Client: How can a nanobody grip a surface where greasy side chains lie among lysines and arginine, mostly along beta strands? My target comes from the leucine–tRNA ligase of an Oscillospiraceae bacterium.

Target: MTGKMACQNDWPSFDETKTAAATVEMAVQVGGKLKGTVILPADCDEETVKSAALKVEKVQKAAEGMQIVKTIYIKNRLINLIVKPQ

Starting nanobody: QVQLVESGGGLVRTGGSLRLSCAASGSVSMIASSKWYRQAPGLQREWIATIYAEDYALYASSVEGRFTGSRENEETVYLYLNNLEPEDTAVYYCEVNLEGSEDTYWGQGTQVTVSS

Structure prediction before any mutation:
Amino acid sequence: MTGKMACQNDWPSFDETKTAAATVEMAVQVGGKLKGTVILPADCDEETVKSAALKVEKVQKAAEGMQIVKTIYIKNRLINLIVKPQ
Amino acid sequence: QVQLVESGGGLVRTGGSLRLSCAASGSVSMIASSKWYRQAPGLQREWIATIYAEDYALYASSVEGRFTGSRENEETVYLYLNNLEPEDTAVYYCEVNLEGSEDTYWGQGTQVTVSS
Repeated sequence: MTGKMACQNDWPSFDETKTAAATVEMAVQVGGKLKGTVILPADCDEETVKSAALKVEKVQKAAEGMQIVKTIYIKNRLINLIVKPQ
Repeated sequence: QVQLVESGGGLVRTGGSLRLSCAASGSVSMIASSKWYRQAPGLQREWIATIYAEDYALYASSVEGRFTGSRENEETVYLYLNNLEPEDTAVYYCEVNLEGSEDTYWGQGTQVTVSS
């Protein structure tokens, strides 16, 4: 490889890490209302996407004092966190 | 510009059934959730159901067991009204949140009239 973009840090030739896969931008919703997006490798499992979604600032604000009672995940498209007061 | 079209209302006898539909048009985004409200003359709008993807839905106690929501596809949601009573007479509204928008959309409503 002859060049490096500022955000690229991984080289597959030295680790058994996954090579770059297609990424997808997924909608993150709380109660069916859009709160942000996450960009992750395609075909991530629900738990991985949920962990990333919970780091979104607007999601954290919407979930303050709330508990998640249902997660609706549509692979490669969206995750919707349905909440109720704790 | 997104437009919601509610349809399926009409006149039905007590004990009858109707199927309401809510279809989004003019958007490339899919319905993330569909909330159903109704408003009888002189009363405030009452929430009655919310339908999400994957067959998950919530109902007000006044309609639970009688009304059932389901999705036909990502752009159309149904609300099945069963065992209708005169007290169910109202204009029924669909309100949606789309997959990729922070905005909430709703339409003009569809009239349901239940005769004795």

Consultant: It has to cover the nonpolar groups while leaving charged ones access to water or a partner. All structures and binding effects here are inferred by computation, not observed. Numbering runs sequentially along each chain, without an antibody scheme.

Client: The first variant is A53L+G100T, in CDR2 and CDR3. The start has no reliable pose, so its contacts are unknown. Is it true that binding would be unaffected?

Consultant: No, predicted binding rises, and this becomes the working design. Leu53 rests against target Ile74 and Leu78, while Thr100 grazes target Leu34. Burying greasy surface may help, but neither edit is isolated.

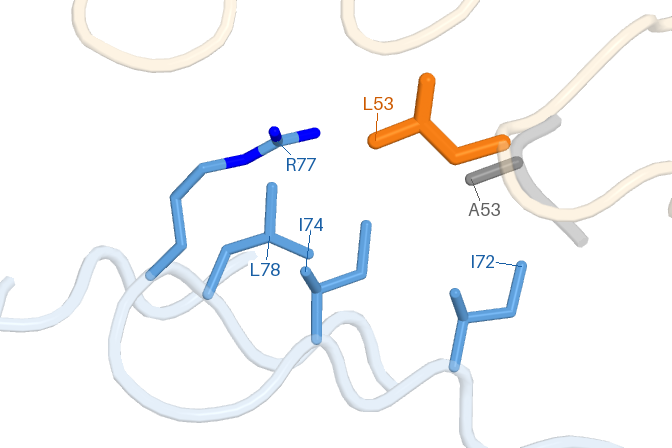
A53L near target Ile74 and Leu78, with the old side chain gray, the new one orange and target residues blue. The close-ups each come from a single predicted structure, whose polar contacts are dashed; the text counts only contacts that most of the models share.

Client: In the working design, Glu54 lies against target Ile72 and Ile74, Tyr56 against Lys70, Ile72 and Ile82, and Thr100 near Leu34. Is E54F+Y56A+T100H a gain or a loss?

Consultant: A predicted loss, with no dependable pose. Removing the Tyr56 ring could uncover the isoleucines, though any of the edits might be responsible.

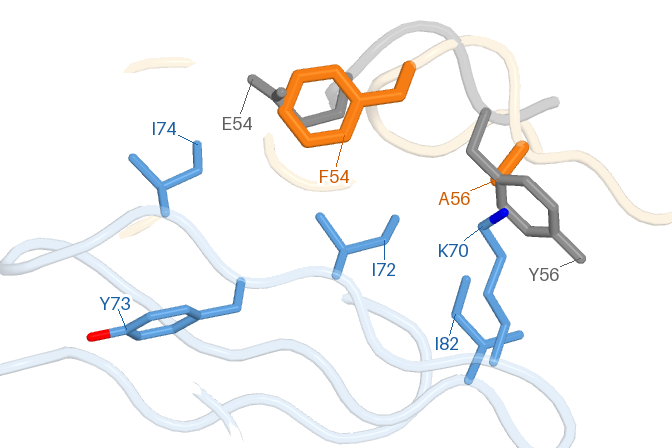
Y56A and E54F beside target Lys70, Ile72, Ile74 and Ile82.

Client: Thr104, in CDR3, just brushes target Lys33. Is binding preserved with T104V?

Consultant: No, it is reduced in the prediction. Valine still brushes Lys33, and binder Asn97 and Glu99 gain contacts with target Gly32 and Arg77. Perhaps a hydroxyl suits the lysine's surroundings better than a methyl.

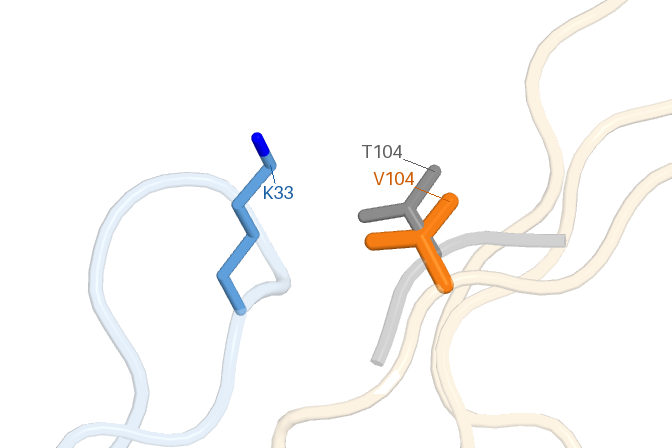
T104V next to target Lys33.

Client: Ser101, also in CDR3, skims target Leu34. Classify the effect of S101D on binding.

Consultant: Increased, as modelled, so Asp101 joins the working design. It too only skims Leu34, so contacts don't explain the gain. Negative charge may complement the lysine-rich surface.

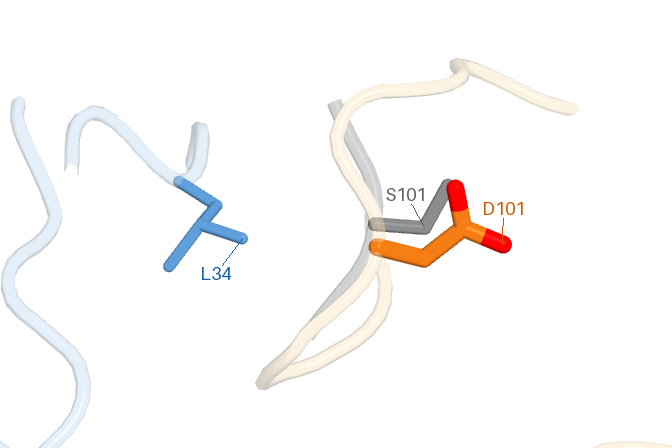
S101D next to target Leu34.

Client: Glu54 in CDR2 now leans on target Ile72. Does E54G strengthen the hold?

Consultant: No, computed binding weakens. Glycine hardly reaches Ile72, and binder Leu53 loses target Leu78, although contacts appear elsewhere. Glutamate's carbon stem probably supplies useful cover, and glycine may loosen the loop.

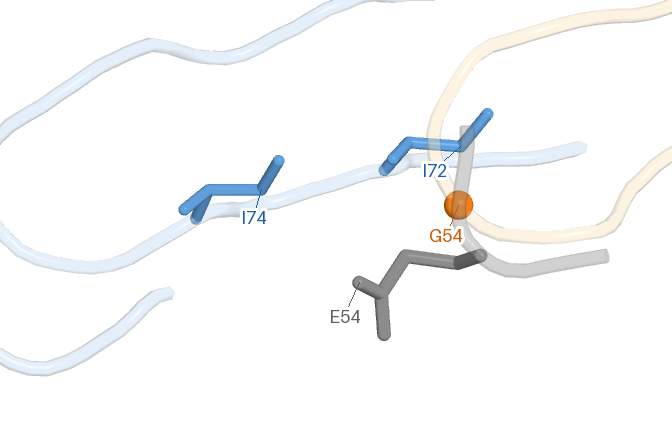
E54G near target Ile72 and Ile74.

Client: Tyr52 in CDR2 covers target Gly31, Ile72 and Ile82. In CDR3, Asn97 meets target Gly32 and Lys33, and Leu98 grazes Gln29 and Gly32. Should I expect a boost from Y52H+N97T+L98D?

Consultant: No, expect a steep decline, with no credible pose. A smaller, more polar ring may cover the isoleucines poorly, but the edits can't be separated.

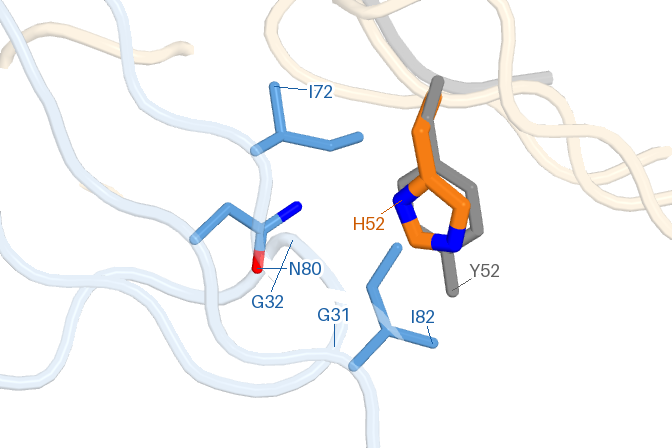
Y52H, laid onto the earlier design's pose, near target Gly31, Ile72 and Ile82.

Client: Back to Thr104, at the edge of target Lys33. Would T104S leave binding unaffected?

Consultant: Yes, essentially unaffected in the model, and Thr104 stays. Serine makes the same faint contact. Alongside the valine result, this suggests the hydroxyl matters more than the methyl.

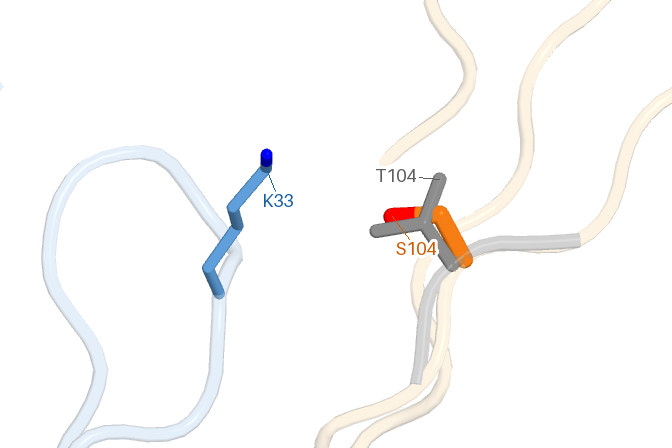
T104S beside target Lys33.

Client: Y52V+L98P+T104A replaces the tyrosine over target Gly31, Ile72 and Ile82, plus the residues skimming Gln29, Gly32 and Lys33. Gain or loss?

Consultant: Seemingly a large loss, and no pose is predicted with confidence. Valine lacks the ring's reach, proline constrains the backbone and alanine drops a hydroxyl; each could contribute.

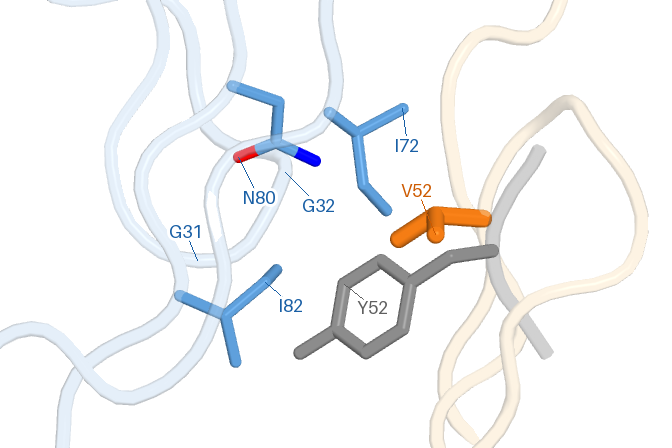
Y52V near target Gly31, Ile72 and Ile82.

Client: Asp55 in CDR2 makes no lasting contact with the target. Does D55G preserve binding?

Consultant: Yes, predicted binding is essentially preserved, and the working design stands. Glycine makes no lasting contact either, so this side chain appears dispensable.

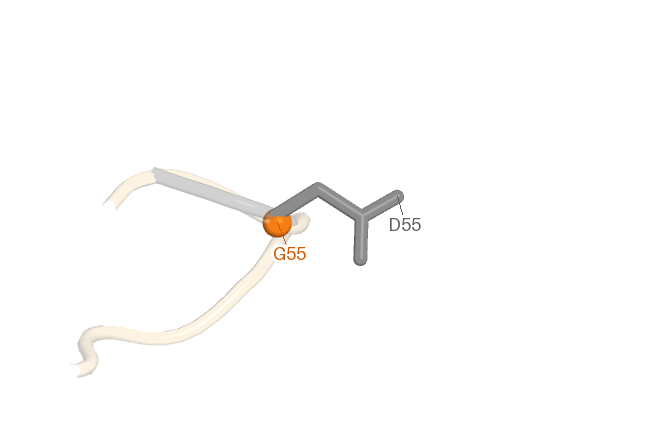
D55G, with no target residue close enough to draw.

Client: Ser33 in CDR1 lightly touches target Gly31 and Gly32. How would you classify binding with S33D?

Consultant: Decreased, by prediction. Aspartate keeps those light contacts, but binder Tyr52 loses Gly31. Binder Glu74 gains a salt bridge to target Arg77, and Thr104 a hydrogen bond to target Lys33, without offsetting the loss. A carboxylate may be awkward against this glycine loop, which offers no countercharge.

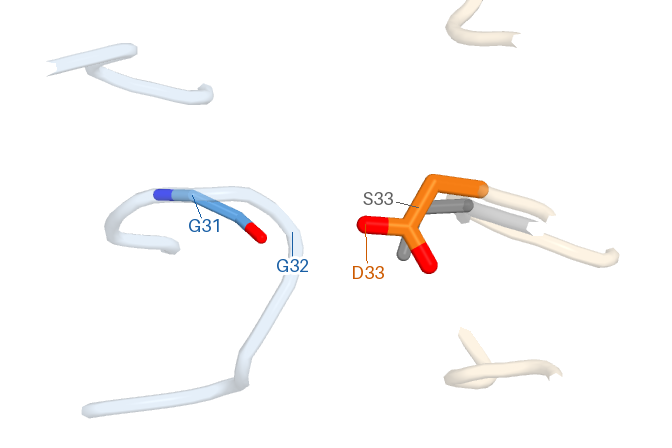
S33D beside target Gly31 and Gly32.

Client: Asn97 sits against target Gly32 and Lys33, Thr100 grazes Ala27 and Leu34, and Asp101 grazes Leu34. Does N97E+T100S+D101E tighten the grip?

Consultant: No, the modelled grip is far weaker. Glu97 keeps Gly32 but loses Lys33, Ser100 and Glu101 graze only Leu34, and Tyr52 slips off Gly31, despite new contacts with target Arg77. Charge beside the glycine loop may again be unwelcome, though that edit isn't isolated.

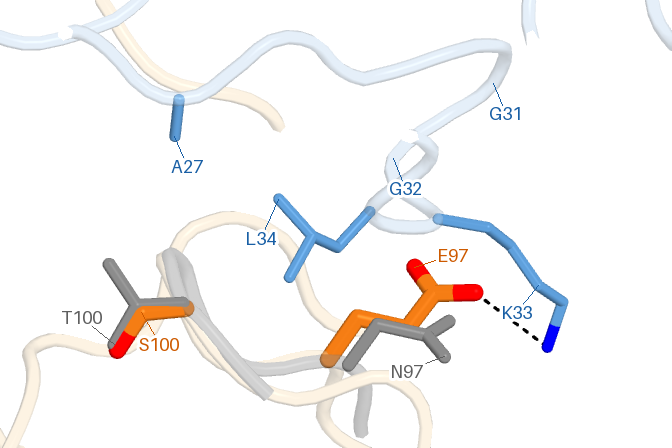
N97E and T100S near target Ala27, Gly32, Lys33 and Leu34.

Client: Y52S alone changes the residue spanning target Gly31, Ile72 and Ile82. Is a boost likely?

Consultant: No, expect a sharp drop and no trustworthy pose. This isolates position 52: serine retains a hydroxyl, so the large ring is probably what counts. That also fits the histidine and valine variants.

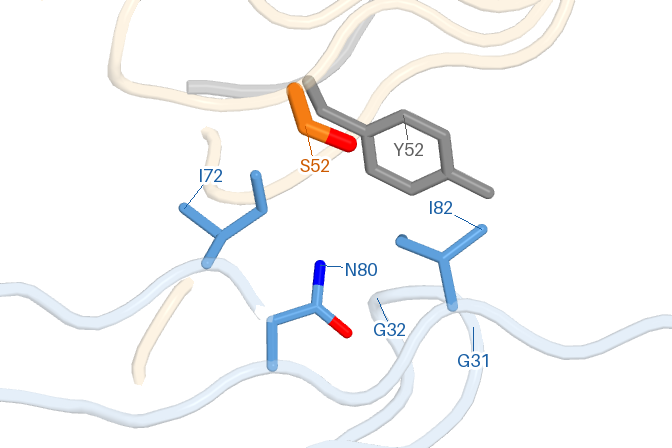
Y52S near target Gly31, Ile72 and Ile82.

Client: Met30 in CDR1 lies along target Arg77, and Leu53 against Leu78. Is it true that M30Y+L53V would make no difference?

Consultant: No, computed binding falls. Tyr30 keeps the Arg77 contact, while Val53 misses Leu78 and only skims target Ile72 and Ile74. Valine may be too short, though the tyrosine could share the blame.

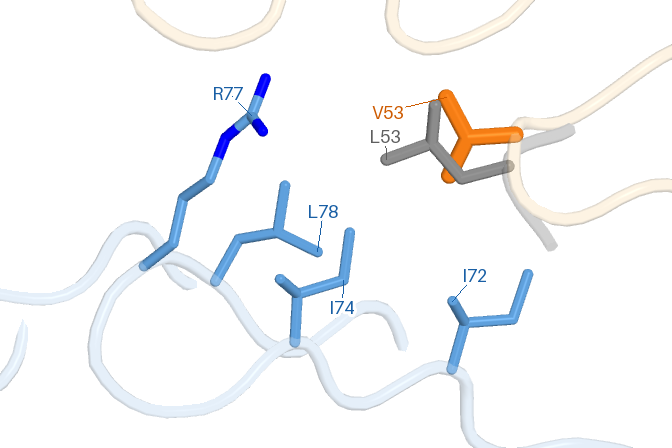
L53V among target Ile72, Ile74, Arg77 and Leu78.

Client: Ala32 in CDR1 makes slight contact with target Gln29 and Gly32. Is A32T a gain or a loss?

Consultant: A predicted gain, and it enters the working design. Thr32 nestles against Gln29 and hydrogen-bonds to it, probably the source of the benefit. The binder's backbone bond to Gln29 shifts from Glu99 to Leu98, Glu74 and Glu99 engage target Arg77, and Tyr52 loses Gly31.

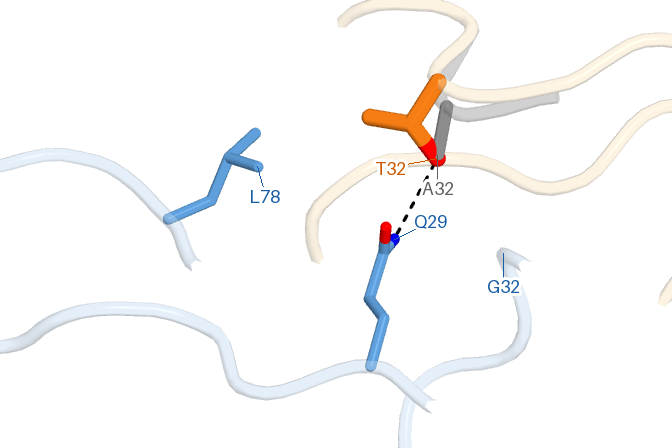
A32T near target Gln29, Gly32 and Leu78.

Client: Glu99 in CDR3 rests on target Arg77 and Leu78, forming a salt bridge with the arginine. Is binding preserved with E99I?

Consultant: Yes, essentially preserved in the prediction, so Glu99 stays. Isoleucine contacts both residues without the bridge. Binder Thr32 gains Leu78 as Leu53 loses it, and Asn97 hydrogen-bonds to the target's Gly32 backbone. Nonpolar contact may compensate for the lost charge pair.

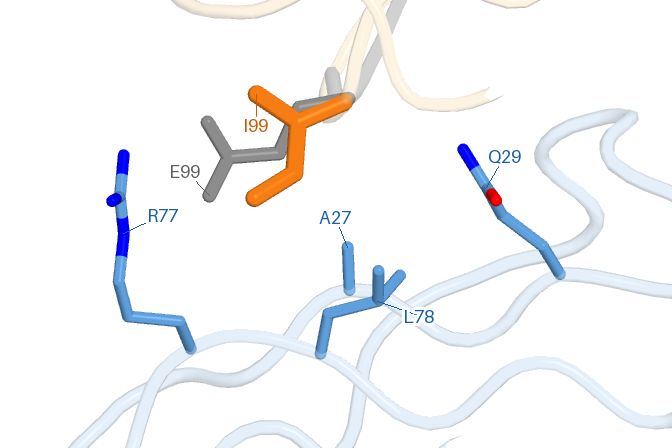
E99I near target Gln29, Arg77 and Leu78.

Client: Classify E99I+T100F+T104S. Glu99 has those same partners, Thr100 grazes target Leu34, and Thr104 grazes Lys33.

Consultant: Predicted binding is increased, and all three edits are carried forward. Phe100 spreads across target Glu25, Met26, Ala27 and Thr37. Ile99 keeps Arg77 and Leu78 and takes over Leu98's backbone bond to Gln29, while Ser104 hydrogen-bonds to Lys33. Tyr52 regains Gly31, and Thr32 sits less snugly against Gln29. Since E99I and T104S were each neutral alone, the ring's cover of the strands is a plausible cause, but T100F isn't isolated.

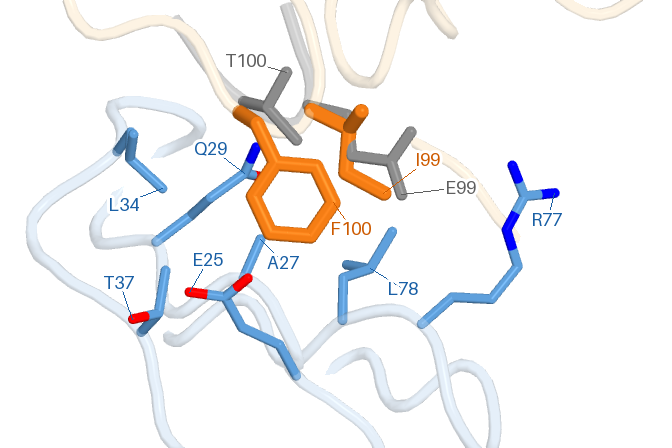
E99I and T100F near target Glu25, Ala27, Thr37, Arg77 and Leu78.

Client: Glu54 touches target Ile72 and Ile74, and Tyr56 covers Lys70, Ile72 and Ile82. Does E54G+Y56D strengthen the hold?

Consultant: No, modelled binding is much weaker. Gly54 has no steady contact. Asp56 still meets Lys70 and Ile72 and forms a salt bridge with the lysine, but loses Ile82. E54G was already unfavorable alone, and the bridge apparently cannot repay the combined loss of nonpolar cover.

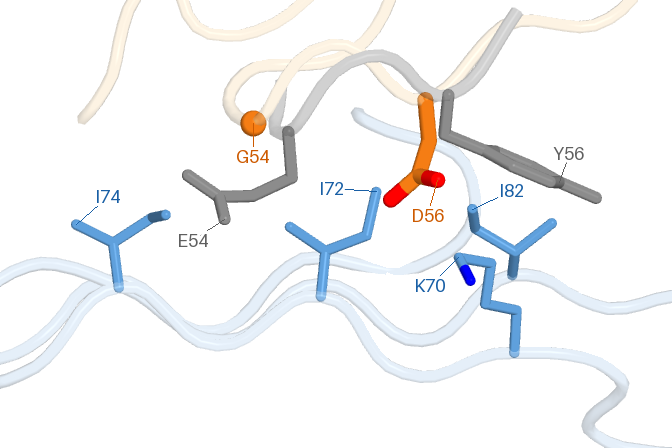
Y56D and E54G beside target Lys70, Ile72, Ile74 and Ile82.

Client: Which design is best overall?

Consultant: The one carrying A32T+A53L+E99I+G100F+S101D+T104S relative to the start. Its predicted binding is far better, and its interface is modelled with confidence.

Its sequence: QVQLVESGGGLVRTGGSLRLSCAASGSVSMITSSKWYRQAPGLQREWIATIYLEDYALYASSVEGRFTGSRENEETVYLYLNNLEPEDTAVYYCEVNLIFDEDSYWGQGTQVTVSS

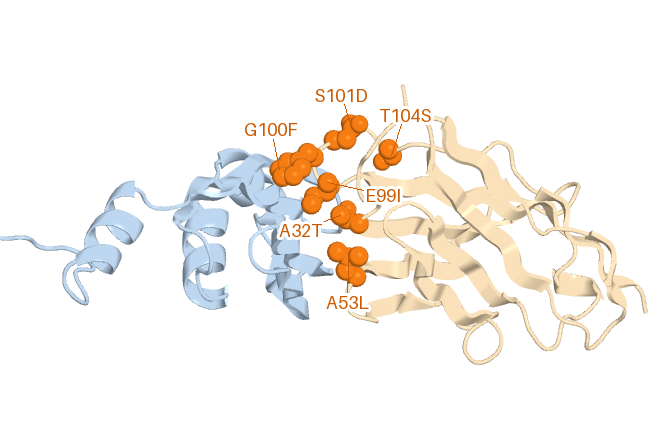
The final complex, with the target pale blue, the binder pale orange and side chains that differ from the start as orange spheres.

Client: What does this target want from a binder?

Consultant: The predictions favor broad CDR2 cover of the target's Ile72, Ile74, Leu78 and Ile82. The clearest requirement is a large ring like Tyr52, supported by Leu53, the long side chain of Glu54 and a second ring at Tyr56. In CDR3, the favored design lays Phe100 across the strands and Ile99 against target Arg77 and Leu78, while Met30 in CDR1 also meets Arg77.

Small hydroxyl side chains suit binder positions 32 and 104, facing target Gln29 and Lys33. Aspartate is favored at 101, and binder Glu74, Glu95 and Glu102 pair with target Arg77, Lys33 and Lys58, though those three acids are never varied.

The predictions argue against shrinking the CDR2 contact residues, putting valine at 104, or placing acids beside the target's Gly31 and Gly32. A new salt bridge alone is no sign of a better design.